User: What chemical problem does this site on translation initiation factor 1A, from Candidatus Marsarchaeota group 2, pose for a minibinder?

The target: MVEANTPSDKELRKPAEGELLGVIIQLVGYDRAKVRCSDYKVRVCRIPGRMKKKIWLRENDIVLVAPWDFQSDTRGDIVYKYEKDEVRKLKSLGIQLPE

The starting binder: SEEYREDIRGFVEYLREHLREGSSEFQYRYDVGAAIGLLDEIPEYREIAEEFREAKERAETKEEYEEIVREAVERMEELLQ

Structure prediction before any mutation:
């Protein structure tokens, strides 16, 4: 196999259309976070219930944000959290991470 | 069920890291909420979750939130026995 992926090569979650990379700069209670996004805007984002159960957030975590249709420059939803090894993979691929 | 035990074990380790390194008041407030949420999903532990909810309502300082996180670790470790 010349260009086959191995079983250990997990597909790295990448932003879908409309999604942005972001960094958590402040957690606001249990249900929201301020996120600085890759388009340089800070959004107050909701943390969905399924993430509250099994995904625990920390300041400086790298996440994916889906901006809301309404107030899209200032509001959004967190839809994914990158683990440390995934952040390393993003960097190794040359993907610009939010600061 | 037994599935929640692995979730609790992982969460306890996550909280211990925050306590060892020190964290902001905002982080500890989130951590308390996460502990309540996890325990509230387990019927046997809803009374414990309510105890922490009441403690959260009274807390005002970083040190008070941090103490709740420490107590949550202790209680969850006891649940794993």
């Amino acid at each position: 196999m010349v260009e086959a992926n191995t079983p250990s090569d997990k597909e790295l979650r990448k932003p879908a259309e409309g999604e942005l990379l972001g960094v958590i700069i402040q957690l606001v209670g249990y249900d929201r976070a301020k996120v600085r996004c890759s388009d340089y805007k800070v959004r107050v984002c909701r943390i969905p219930g399924r993430m509250k159960k099994k995904i625990w957030l920390r300041e400086n975590d790298i996440v994916l944000v889906a901006p809301w249709d309404f107030q899209s420059d200032t509001r959004g939803d967190i839809v994914y959290k990158y683990e440390k090894d995934e952040v390393r993979k993003l960097k190794s691929l040359g993907i610009q991470l939010p600061e | 069920s037994e599935e929640y035990r692995e979730d609790i074990r992982g969460f306890v380790e996550y909280l211990r890291e925050h306590l060892r390194e020190g964290s902001s008041e905002f982080q500890y407030r989130y951590d308390v909420g996460a502990a309540i949420g996890l325990l509230d999903e387990i019927p046997e532990y809803r009374e414990i979750a309510e105890e922490f909810r009441e403690a959260k309502e009274r807390a005002e300082t970083k040190e008070e939130y941090e103490e709740i996180v420490r107590e949550a670790v202790e209680r969850m470790e006891e649940l794993l026995q």

Reply: The binder must cover an exposed tryptophan, W56, and neighboring loop backbone, while accommodating the positive charges of target K53, K54 and R58. All structures and binding outcomes here are computed predictions, not measurements.

User: Binder Q27, in helix 2, hydrogen-bonds to the backbone of target L57 and E59 and rests against R58. Does Q27Y give the target a stronger partner?

Reply: No, a far weaker one is predicted, with no reliable docking position. A bulky ring probably cannot reproduce the amide's backbone hydrogen bonds.

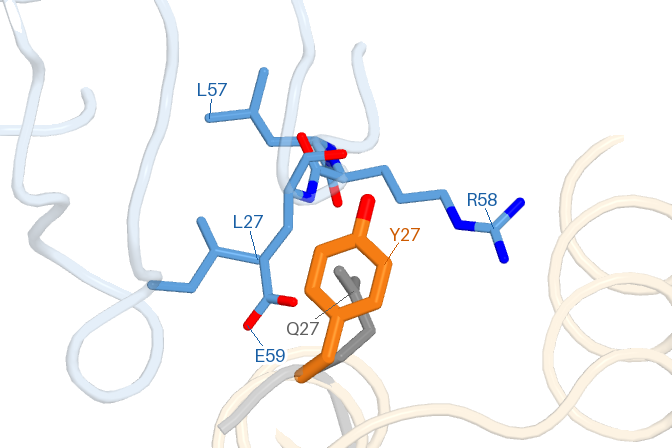
Q27Y overlaid on the earlier pose near target L57, R58 and E59, with the old side chain gray, the new one orange and target residues blue. Only one of the repeated predictions is pictured each time, with dashes for its possible hydrogen bonds; only those that persist from model to model count as bonds in the text.

User: Binder H18, in helix 1, lies against target R58. How would H18V fare?

Reply: Likely far better, making it the incumbent, the best design so far. Valine keeps that contact, though binder E17 loses its salt bridge to R58. A compact nonpolar group may suit the arginine's hydrocarbon stem.

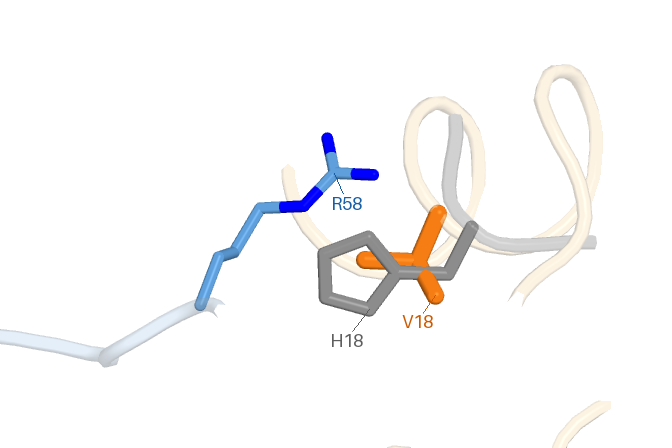
H18V beside target R58.

User: Binder F26, in helix 2, leans on target Q26. Is F26Y a gain-of-binding variant?

Reply: No, it is predicted to lose heavily, and no dependable complex emerges. The contacts do not explain why one hydroxyl costs so much here.

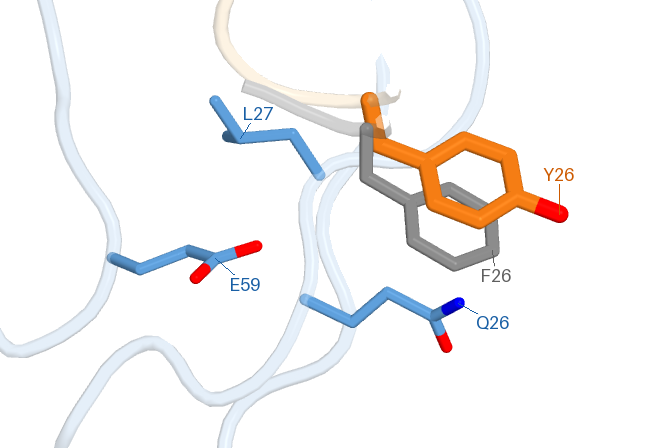
F26Y with target Q26, L27 and E59.

User: Binder E3, in helix 1, pairs with target K54, and Q27 holds the loop backbone. What are E3K and Q27D together likely to do to binding?

Reply: Likely diminish it sharply, leaving the placement uncertain. Lysine could repel K54, while aspartate is shorter than glutamine and lacks its hydrogen-bond donor. Either could be responsible.

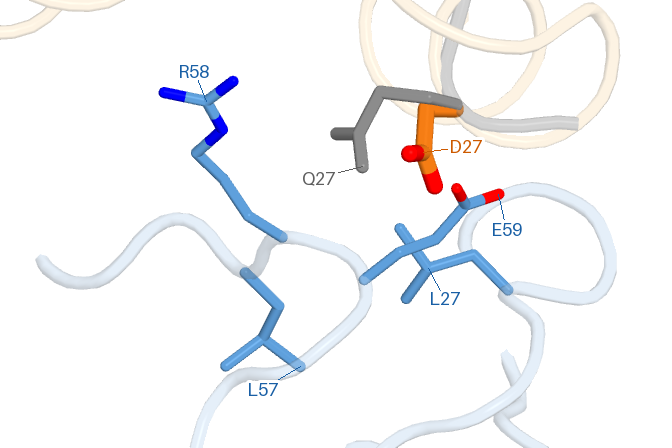
Q27D overlaid on the earlier pose near target L57, R58 and E59.

User: Binder A34, in helix 2, contacts target Y30. Does A34V make a stronger partner?

Reply: Yes, by prediction, and it becomes the incumbent. Valine only grazes target Y30, K52 and W56, but binder L38 now settles against K53. The gain may come from a subtle reseating of the helix.

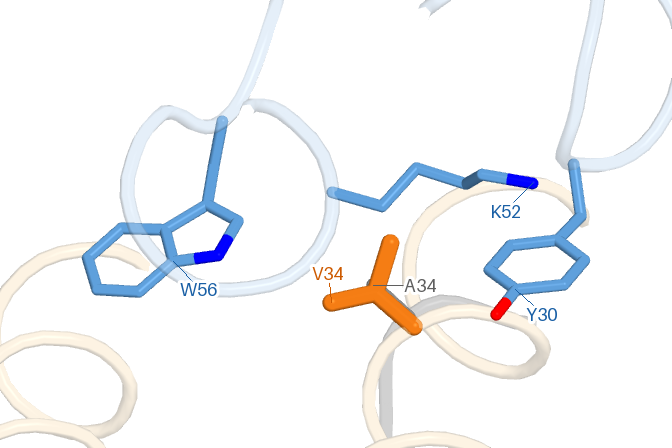
A34V among target Y30, K52 and W56.

User: Binder F11, in helix 1, sits on target W56, and E41, in helix 2, touches K53 and forms a salt bridge with it. How would F11T with E41S fare?

Reply: Likely far worse, with no trustworthy binding arrangement. An aromatic contact and a charge pair go at once, so their costs cannot be separated.

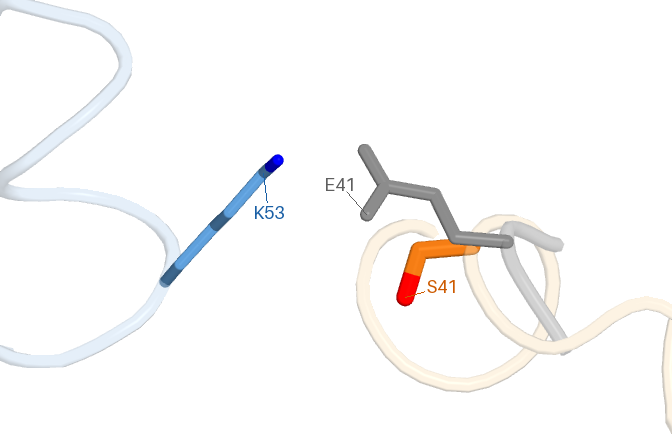
E41S overlaid on the earlier pose near target K53.

User: Binder Y14, in helix 1, contacts target W56 and R58 and hydrogen-bonds to the L57 backbone, while F26 meets Q26. Does Y14F with F26Y gain binding?

Reply: Yes, a gain is predicted, and both are carried forward. F14 gives up the hydrogen bond but lies against W56, L57 and R58. Y26 stays on Q26, and binder L38 loosens from K53. Since F26Y alone fared badly before, closer nonpolar packing by F14 is a plausible cause, but the background now also includes A34V.

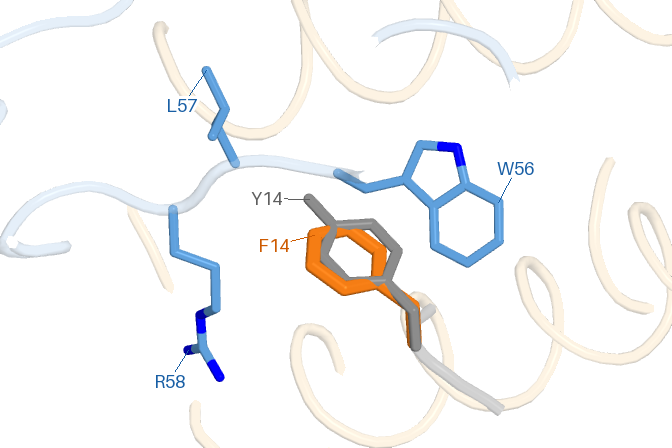
Y14F against target W56, L57 and R58.

User: Binder D31, in helix 2, has no persistent target contact. What is D31L likely to do?

Reply: Likely diminish binding greatly. Leucine makes no lasting contact either, and binder F14 loses target L57. The effect seems indirect, and its cause is unclear.

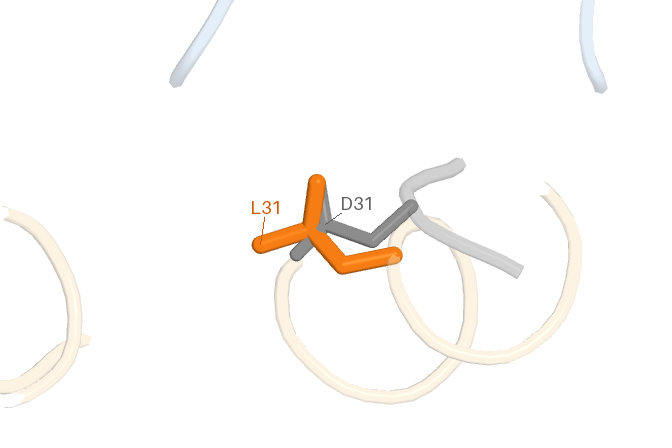
D31L, with no target residue near enough to draw.

User: Binder F11 covers target W56, and L38, in helix 2, brushes K53. Does F11N with L38M make a stronger partner?

Reply: No, a much weaker one is expected, without a credible docked structure. Losing the ring beside W56 may matter, though methionine could contribute.

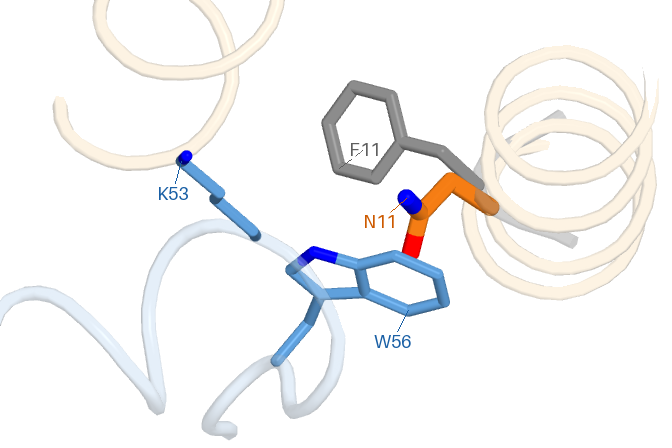
F11N overlaid on the earlier pose near target K53 and W56.

User: Binder E41 now only skims target K53. How would E41D fare?

Reply: Likely on par with the incumbent, which stays. Aspartate forms a salt bridge with K53, and binder L38 regains its contact there. Either acid seems adequate, perhaps because lysine is flexible.

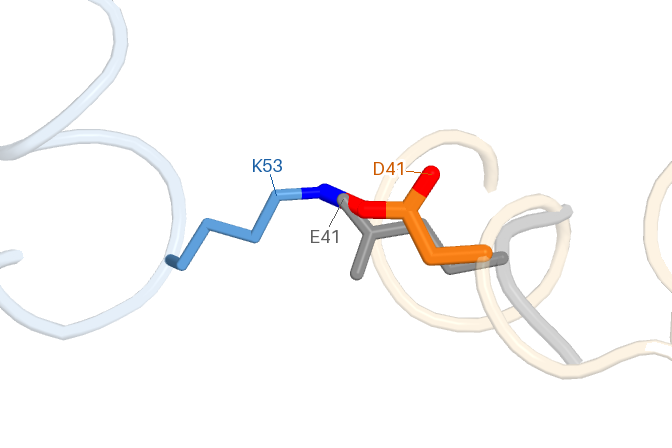
E41D beside target K53.

User: Binder D7, in helix 1, touches target K54 and pairs with its charge, while F11 meets W56. Is D7E with F11W a gain-of-binding variant?

Reply: No, a large loss is predicted, with the docking unresolved. Both mutations keep the chemistry but add size, so crowding at either position is possible.

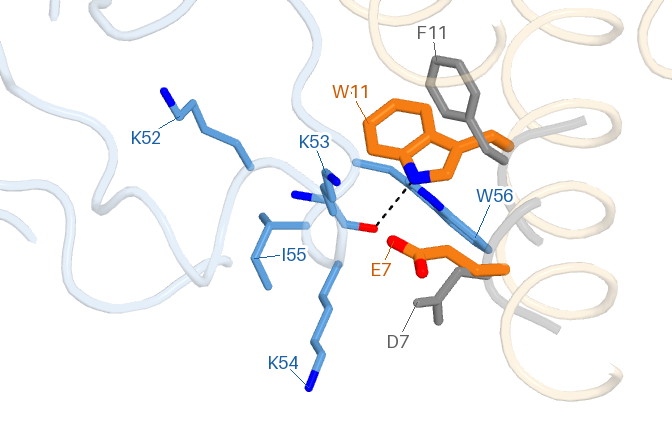
F11W and D7E along target K52 through W56.

User: Binder D7 pairs with target K54, and E17, in helix 1, just reaches R58. What are D7S and E17F likely to do?

Reply: Likely diminish binding substantially. S7 touches K53 and hydrogen-bonds to its backbone, and F17 lies on R58. Binder G22 gains a backbone hydrogen bond to R58, and V34 meets W56. However, the D7 salt bridge goes, as do binder F14's contact with L57, V18's with R58 and Y30's hydrogen bond to the L57 backbone. The new contacts apparently cannot replace these.

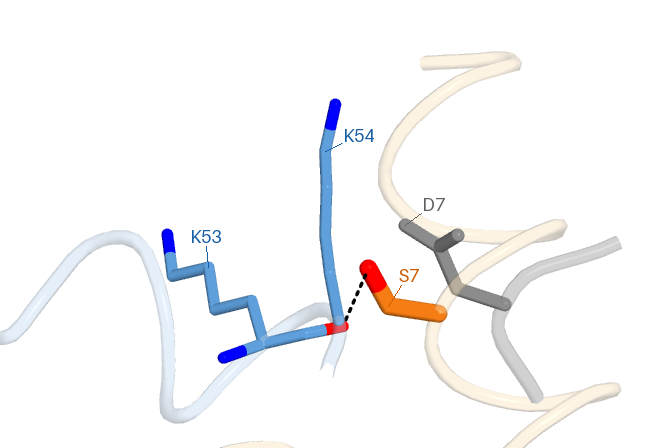
D7S near target K53 and K54.

User: Binder E57, in helix 3, and Y65, in helix 4, have no regular target contacts. Does E57D with Y65F make a stronger partner?

Reply: Yes, in the predictions, so this becomes the incumbent. Neither new residue engages the target, so contacts do not explain the gain.

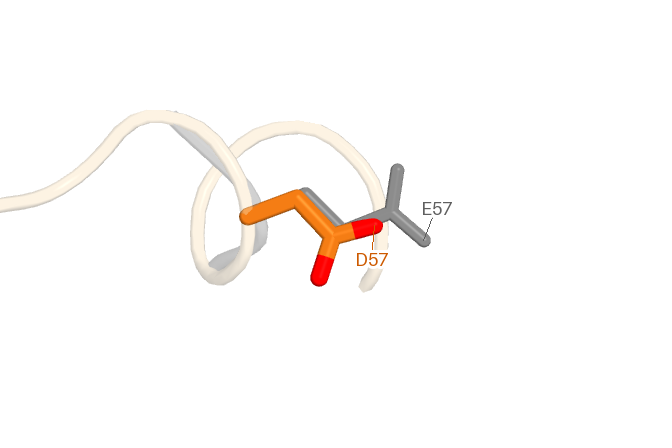
E57D, with no target residue close enough to show.

User: Binder E17 now forms a salt bridge with target K84, and L38 grazes K53. How would E17R with L38A fare?

Reply: Likely far worse. R17 brings positive charge close to R58, A38 meets target M51, and the binder shifts. Its E3 and E41 salt bridges and the D7 packing on K54 disappear. Repulsion is a plausible cause, although the smaller alanine may share responsibility.

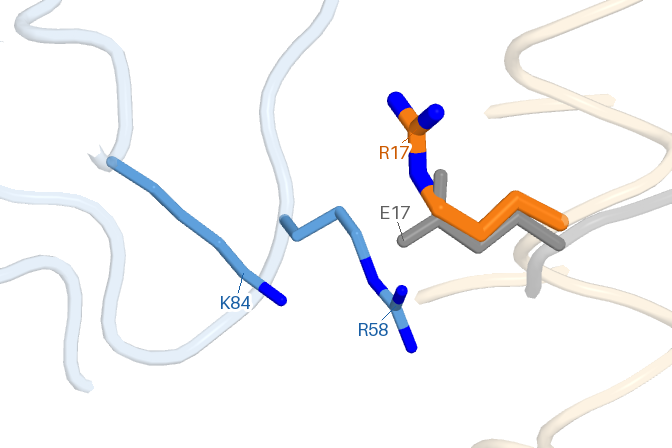
E17R near target R58 and K84.

User: Binder V18 rests on target R58, and V34 lightly touches target Y30, K52 and W56. Does V18N with V34Q gain binding?

Reply: No, it is predicted to lose binding. N18 still meets R58, while Q34 contacts W56 and hydrogen-bonds to the backbone of target Y30. Binder E17 loses K84, and binder Y30 loses I47. One or both positions may prefer a small nonpolar group to an amide.

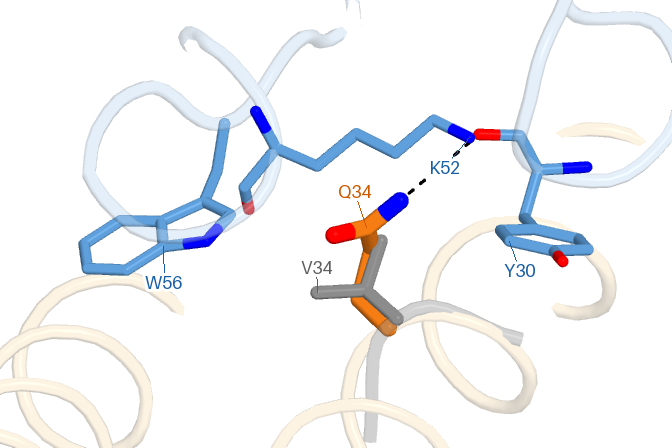
V34Q among target Y30, K52 and W56.

User: Binder F11 still lies on target W56. What is F11N alone likely to do?

Reply: Likely diminish binding. Asparagine still reaches W56, and binder V34 closes against it too, but a small polar amide probably covers the indole less well than a phenyl ring.

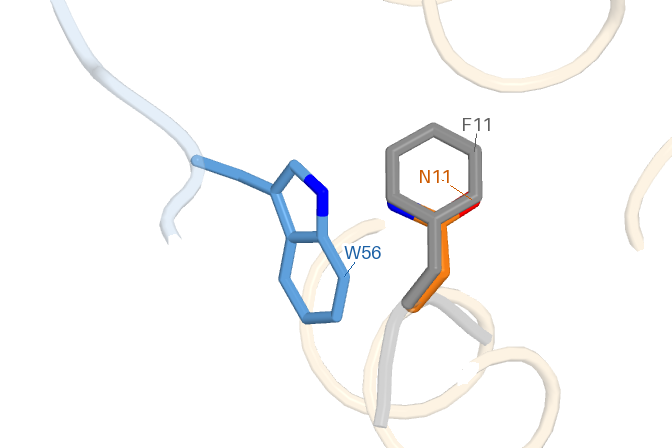
F11N beside target W56.

User: Binder F14 spans target W56, L57 and R58, and L38 brushes K53. Does F14L with L38Y make a stronger partner?

Reply: No, a far weaker one is predicted. L14 keeps only W56, while Y38 hydrogen-bonds to W56 and the K53 backbone. Binder V34 gains target Y30, and E17 loses K84. Leucine's shorter reach may outweigh the new bonds, though neither mutation is isolated.

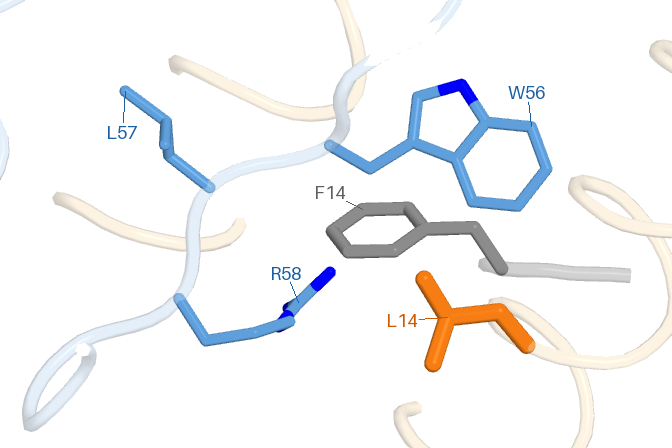
F14L with target W56, L57 and R58.

User: Which design comes out best, and what does this target want?

Reply: The best carries Y14F, H18V, F26Y, A34V, E57D and Y65F. It is predicted to bind far better than the start, with a confidently modelled interface.

Its sequence: SEEYREDIRGFVEFLREVLREGSSEYQYRYDVGVAIGLLDEIPEYREIAEEFREAKDRAETKEEFEEIVREAVERMEELLQ

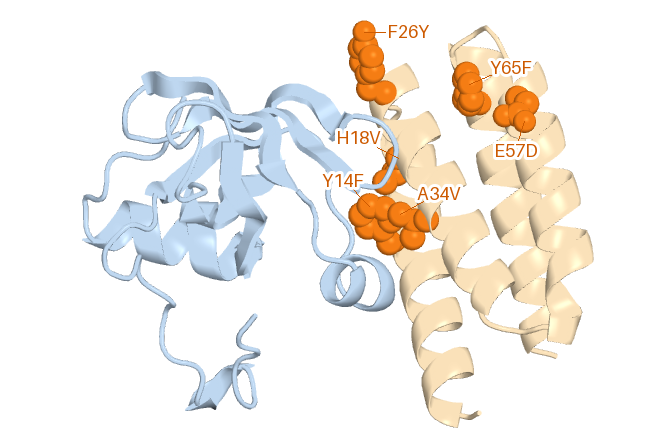
The final complex, with the target pale blue, the binder pale orange and side chains changed from the start as orange spheres.

The predictions favor phenylalanines at binder 11 and 14 over target W56, valine at 18 against R58, and valine at 34 on the periphery. Binder Q27 and Y30 hydrogen-bond to the target's loop backbone, with that tyrosine also covering target L27, Y30, I47 and L57. Binder S24 bonds to E59, and an aromatic at 26 meets Q26, though tyrosine's merit there appears to depend on context.

Around this center, the favored design places acids opposite the target's positive charges: binder E3 and D7 at K54, E17 at K84, E21 at R58, and E41 at K53, where aspartate does about as well. The predictions argue against replacing Q27 or F11, or putting leucine at 31. Less certainly, since those mutations come in pairs, they also disfavor reversing the acidic charges, shrinking the ring at 14, and swapping the valines for amides.